# Fitting a nanobody to the strands and helices of Npun_R3866

An isoleucine on a strand of Npun_R3866, a putative regulatory protein from Nostoc punctiforme, offers its backbone for hydrogen bonding. Around it, this target presents hydrophobic side chains bordered by arginines and aspartates. All structures and outcomes here come from computational predictions of the interface, not from measurements.

Target sequence: MEIQLINIGFGNIVSANRVVAIVSPESAPIKRIITDARDRGQLIDATYGRRTRAVIITDSSHVILSAIQPETVANRFVISRDHQTVDN

Starting nanobody: DVQLVESGGGLVQAGGSLGLSCAASGTSISNNIMGWYRQAPGKQREMVATSFLKVHTDYADSAKGRFTISRDNAKNTVYLQMNSLKPEDTAVYYCNYARLGIGKPVEEYWGQGTQVTVSS

Predicted starting complex, target first:
């Protein structure tokens, strides 16, 4: 099984097998998670000043903000997961 | 189909304790957000406590120090231990489940609610 890396914009990467969610920042539960992660020092802002479009959540409880739309990031994630699924 | 069933509500004297539980079916609560909300008569529904992964636990100011949210992923159940109860805690308590996905909208589900009444 290969570890797949996903480009989330501006040269930032995340391991696909660590991602538990890729969602929009619009819902109240997600906004609370963002605030909690910021308060605990586990928020990674990868937007570089642009509008947040996707919230990427890892199993290490880090929360990554990206200016790439959730669907676009998810497509990169799905392709990575399909490689793992096909090998099985 | 996702279903959430709350239990543990009832009548308790001020200063007492009560434990609520919410059993989920049709889904796994692992890697998803679980929460307890309450609504008193004539008031808006408010968040009481939320739990996501081991480290994301949040409480309303009114609940801090008195209420503890916990979960048992093997039993697919979330709990709310309520101590030092006050008449102000009287409300219908609802279990909330927010299903997270990969590039999909967050989906929220609600239980039917369980009544908690705290007498003075």
């Amino acid at each position: 099984m290969e570890i797949q890396l996903i480009n989330i914009g501006f040269g930032n990467i995340v391991s696909a097998n660590r991602v538990v969610a890729i969602v929009s920042p619009e819902s109240a539960p997600i906004k609370r998670i963002i605030t909690d992660a910021r308060d605990r020092g586990q928020l990674i802002d990868a937007t570089y000043g642009r509008r947040t479009r996707a919230v990427i959540i890892t199993d290490s409880s880090h929360v990554i903000l990206s200016a790439i739309q959730p669907e676009t990031v998810a497509n990169r994630f799905v392709i990575s997961r399909d490689h793992q699924t096909v090998d099985n | 189909d996702v279903q959430l069933v709350e239990s543990g509500g009832g009548l308790v004297q001020a200063g007492g304790s009560l434990g609520l539980s919410c059993a989920a079916s049709g889904t796994s609560i692992s890697n998803n957000i679980m929460g307890w909300y309450r609504q008193a008569p004539g008031k808006q529904r408010e968040m009481v406590a939320t739990s996501f992964l081991k480290v994301h636990t949040d409480y309303a100011d009114s609940a801090k120090g008195r209420f503890t949210i916990s979960r048992d992923n093997a039993k697919n159940t979330v709990y709310l231990q309520m101590n030092s109860l006050k008449p102000e805690d009287t409300a219908v308590y609802y279990c909330n489940y927010a299903r997270l996905g990969i590039g999909k909208p967050v989906e929220e589900y609600w239980g039917q609610g369980t009544q908690v009444t705290v007498s003075s």

Numbering is sequential along each chain and follows no antibody scheme. In the binder's CDR3 loop, G101 and G103 form backbone hydrogen bonds with that isoleucine, target I22, while L100, I102 and V106 cover nearby nonpolar residues. CDR1 and CDR2 meet the neighboring strands and the helix running from target P29 to R40.

Each candidate mutates the parent sequence, the best design so far. Because the mutations come in groups, explanations for any one of them are inferences.

## The hydrophobic contacts of CDR2 and CDR3

What does F52S/V55L/L100M/E108W do to the starting nanobody?

Prediction: It is expected to hurt badly. In the parent, binder F52 rests against target I33 and I57, and binder L100 against target A21. Serine would remove the ring from the first patch, while tryptophan adds bulk near target P29. The candidate has no reliable pose to confirm either effect.

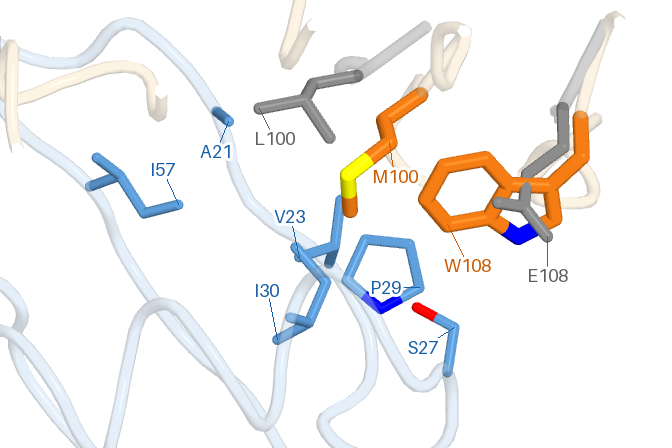
L100M and E108W overlaid on the parent's pose near target A21 and P29, with old side chains gray, new ones orange and target residues blue. Each close-up shows one of several predicted models, with close polar atoms joined by dashes; only those that persist from model to model count as bonds in the text.

How does F52E/L100W/G103N fare?

Prediction: This is a far poorer predicted binder, and its placement is uncertain. Glutamate would bring a charge to the nonpolar patch under binder F52, where shedding water is costly. Tryptophan may not fit where leucine met target A21.

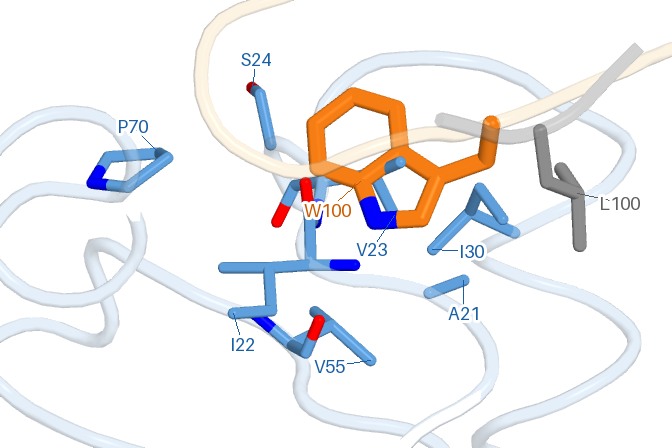
L100W overlaid on the parent's pose beside target A21, I22 and V23.

What about V55T/A98T/G103R?

Prediction: The set is computed to be strongly unfavorable. Binder V55 originally touches target R40, and binder A98 touches target P29. No dependable complex emerges, but the threonines add polarity at both contacts, and arginine may disturb the backbone pairing with target I22.

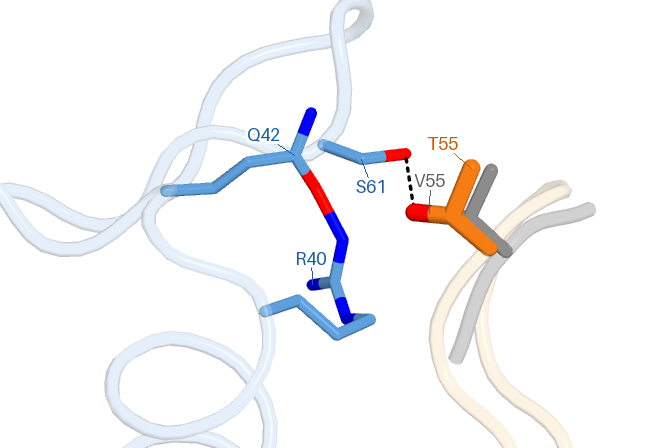
V55T near target R40, Q42 and S61.

What happens with the larger side chains of I33Y/L53F/L100F/G103R?

Prediction: The candidate is predicted to bind much more weakly. Aromatic rings replace aliphatic side chains that meet target P29, I33, S61 and A21, and binder G103 again becomes arginine. Crowding is plausible, although the new contacts cannot be established.

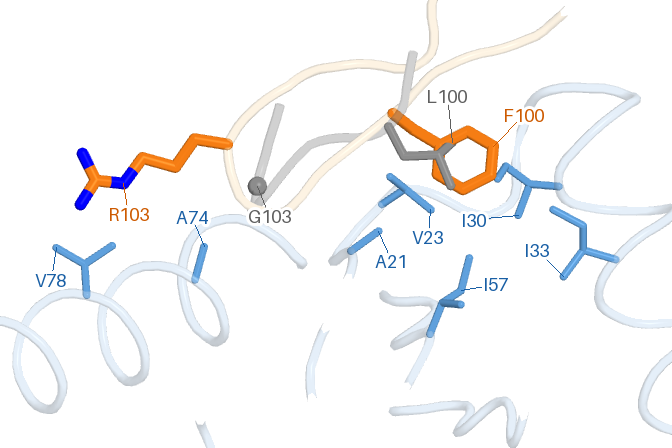
L100F and G103R among target A21, V23, I30 and A74.

How do the milder mutations I33L/D58E/A98V/G103S compare?

Prediction: They are expected to hurt. Binder S103 keeps the backbone bond to target I22, and binder V98 still meets target P29. However, binder L33 loses its contact with that proline, and binder V55 leaves target R40. The longer binder E58 also lies against target D36, where like charges may repel.

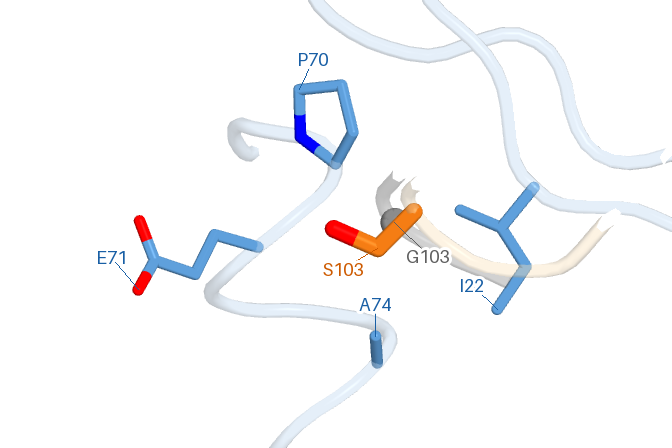
G103S with target I22, P70, E71 and A74.

## The charged helix and the strand edge

What follows from L53Q/H56K/V106D?

Prediction: These mutations are predicted to impair binding severely, leaving the pose unresolved. In the parent, binder H56 hydrogen-bonds to target D36, R40 and the S61 backbone, an arrangement lysine may not reproduce. Aspartate would put a charge where binder V106 covers target V23 and I30.

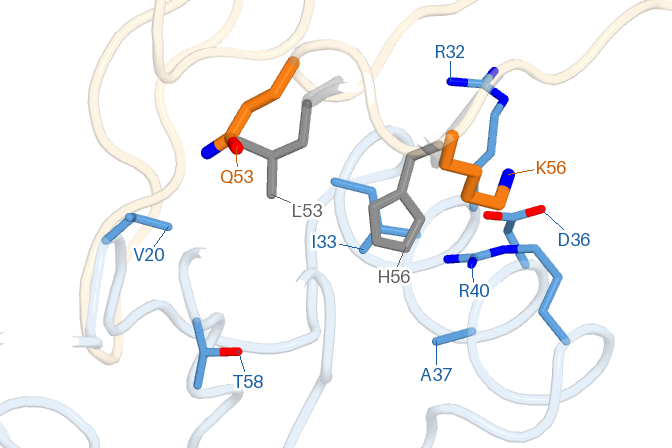
H56K and L53Q overlaid on the parent's pose near target I33, D36 and R40.

Does F52Y/L53I/E108K help or hurt?

Prediction: It is expected to hurt greatly. Tyrosine adds a hydroxyl near target I33 and I57, isoleucine changes the branching beside target S61, and lysine reverses a charge near target P29. Without a trustworthy structure, the cause stays open.

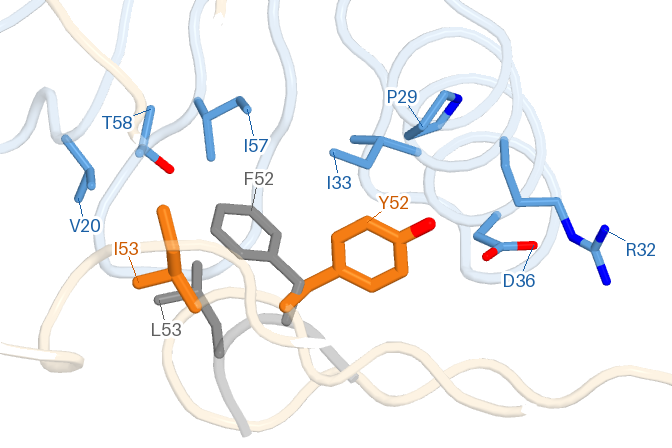
F52Y and L53I near target V20, I33 and I57.

Where does L53K/I102D/V106L land?

Prediction: It is a much poorer predicted binder, with no settled orientation. Binder I102 normally nestles among target A21, I22, A74 and F77. Aspartate suits that oily setting poorly, making it a reasonable suspect.

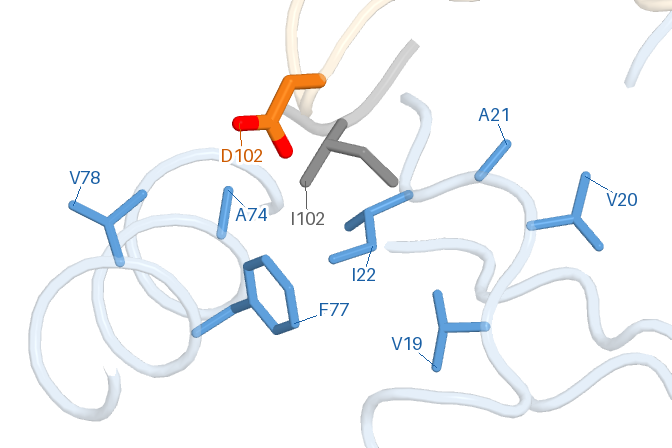
I102D among target A21, I22, A74 and F77.

What is the effect of T50D/G101S/V106I?

Prediction: The combination is predicted to improve binding and becomes the parent sequence. Binder T50 had no lasting contact, whereas D50 forms a salt bridge with target R32, a possible source of the gain. Binder S101 preserves the backbone bond to target I22, and binder I106 stays on target V23. Binder H56 gains contact with target R32 but loses its hydrogen bond to target R40.

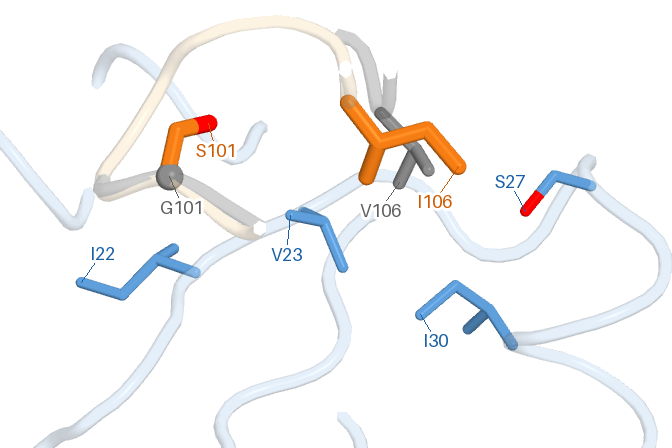
G101S and V106I beside target I22, V23, S27 and I30.

How does this parent respond to L53N/L100Y/S101Y?

Prediction: The change is computed to be highly unfavorable. Adjacent tyrosines replace the leucine on target A21 and the serine paired with target I22. They may be too bulky to let the loop lie along the strand, though the modelled pose is too uncertain to tell.

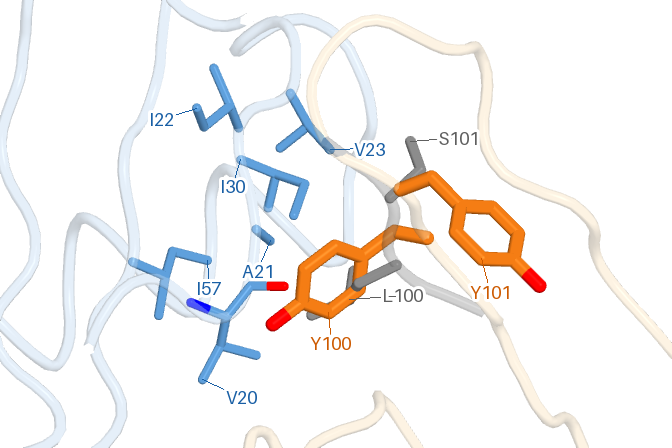
L100Y and S101Y overlaid on the parent's pose along target A21, I22 and V23.

## The polar border and its neighboring contacts

What does N31R/I33V/H56N bring?

Prediction: This candidate is predicted to bind more tightly, and all its mutations carry forward. Binder R31 keeps the contact asparagine made with target V20 and adds a salt bridge to target D59. Arginine can suit such a boundary because it has a nonpolar stem and a charged tip. Binder V33 retains target P29 but loses target I33, while binder N56 gives up histidine's packing and hydrogen-bonds to target D36 and S61. The gain comes despite binder D58 approaching the like charge of target D36.

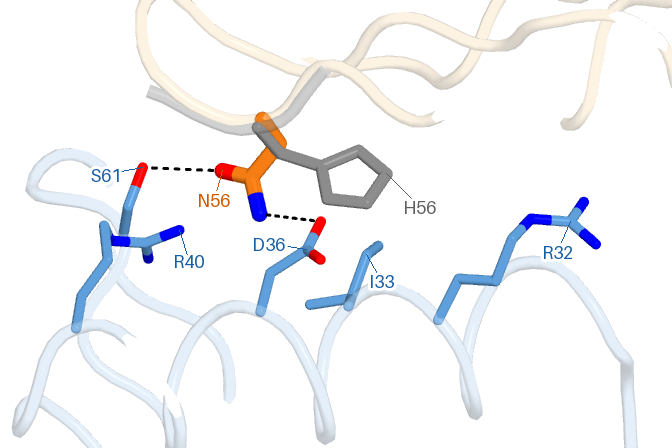
H56N near target R32, D36, R40 and S61.

How does D50L/G103T/I106P compare with that parent?

Prediction: It is predicted to bind far more weakly and cannot be placed reliably. Leucine cannot keep the salt bridge to target R32. Threonine and proline both restrict the backbone, which may distort CDR3 where it meets target I22, V23 and S27.

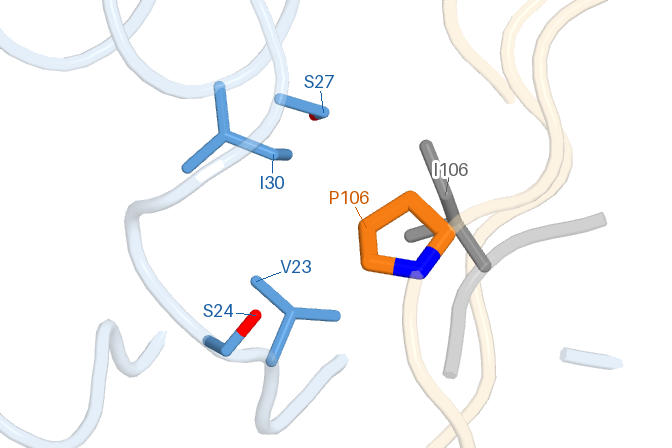
I106P beside target V23, S24, S27 and I30.

What comes of R31T/V55L/S101D?

Prediction: These mutations are expected to hurt substantially. Threonine forfeits the salt bridge to target D59, leucine enlarges the residue touching target R40, and aspartate adds charge beside target I22. Any could contribute, and no credible pose separates them.

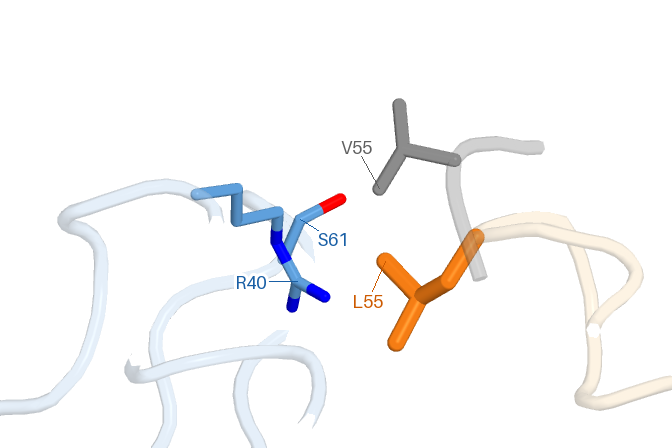
V55L with target R40 and S61.

And D50G/L53Y/L100D/E108H?

Prediction: The result is a far poorer predicted binder of uncertain geometry. Glycine removes the charge paired with target R32, and tyrosine needs more room than leucine beside target D59 and S61. Aspartate is probably also a poor partner for the methyl group of target A21.

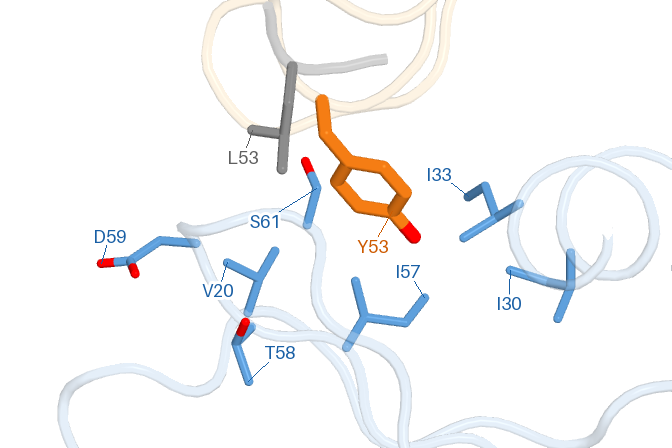
L53Y overlaid on the parent's pose near target V20, D59 and S61.

## The nonpolar core and the start of the helix

What does F52W/L100F/S101T/G103I do?

Prediction: It is predicted to impair binding sharply. Every side chain grows, at contacts with target I33, I57, A21 and I22. No convincing complex results, which suggests that shape matters here as well as hydrophobicity.

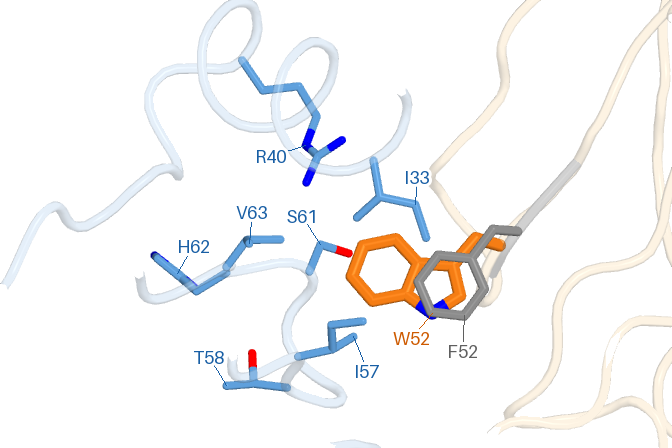
F52W near target I33, I57 and V63.

Which way does D50P/F52L/N56V/I102L go?

Prediction: The set is computed to be very unfavorable. Proline and valine cannot make the parent's side-chain bonds to target R32, D36 and S61. The leucines stay nonpolar but may fit differently against target I57 and F77; their positions remain undetermined.

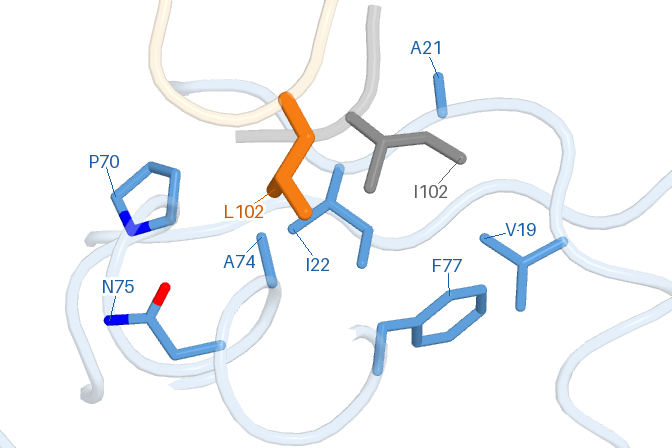
I102L overlaid on the parent's pose among target A21, I22, A74 and F77.

What should we expect from V33L/L53F/S101D?

Prediction: The candidate is predicted to bind much more weakly, with no well-defined pose. It enlarges residues touching target P29, D59 and S61 and adds charge by target I22. Each mutation also appears in an earlier poorer candidate, but never alone, so the blame cannot be assigned.

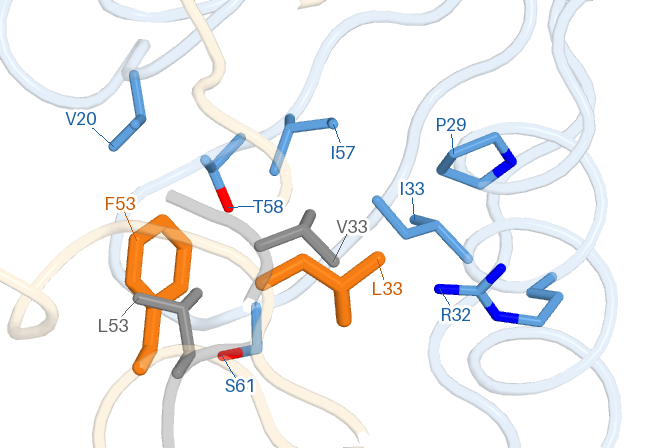
L53F and V33L near target V20, P29, I33 and S61.

How does D50T/T57I/A98V/E107Q fare?

Prediction: It is a better predicted binder and becomes the parent sequence. Binder V98 rests on target P29, which alanine only grazed. Yet restoring binder T50 gives up the salt bridge to target R32, binder V33 leaves target P29, and binder N56 loses its bond to target D36. Neither I57 nor Q107 of the binder makes a persistent contact, so the contacts alone do not explain the gain. A98V also appears in an earlier poorer candidate, suggesting that context matters.

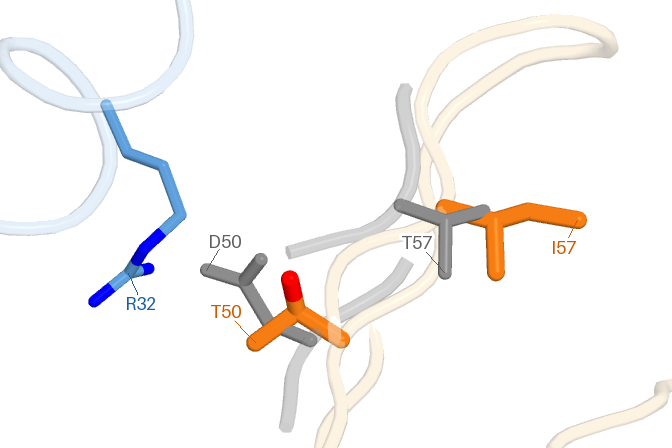
D50T and T57I with target R32.

## The interface as a whole

That candidate is the best overall and a far better predicted binder than the start, with a confidently modelled interface. It carries N31R/I33V/H56N/T57I/A98V/G101S/V106I/E107Q.

Final sequence: DVQLVESGGGLVQAGGSLGLSCAASGTSISRNVMGWYRQAPGKQREMVATSFLKVNIDYADSAKGRFTISRDNAKNTVYLQMNSLKPEDTAVYYCNYVRLSIGKPIQEYWGQGTQVTVSS

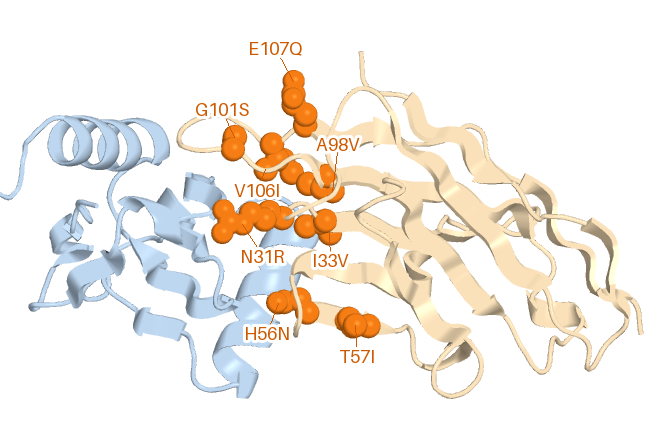
The final complex, with the target pale blue, the binder pale orange and side chains that differ from the start as orange spheres.

The predictions favor a CDR3 whose backbone pairs with target I22 through small residues: serine or glycine at binder position 101 and glycine at 103. Around these, they favor aliphatic side chains, with binder V98, L100, I102 and I106 covering target P29, A21, I22 and V23. In CDR2, they favor keeping F52 against target V20, I33 and I57, L53 against target D59 and S61, and V55 against target R40.

At the polar border, the favored designs place binder R31 by target D59 and binder N56 by target S61. A salt bridge to target R32 appears optional.

With the caution that no mutation is tested alone, the predictions argue against charges on the nonpolar patches, aromatic rings at binder positions 53 and 100, replacements for binder F52, and extra bulk where CDR3 follows the target's strand.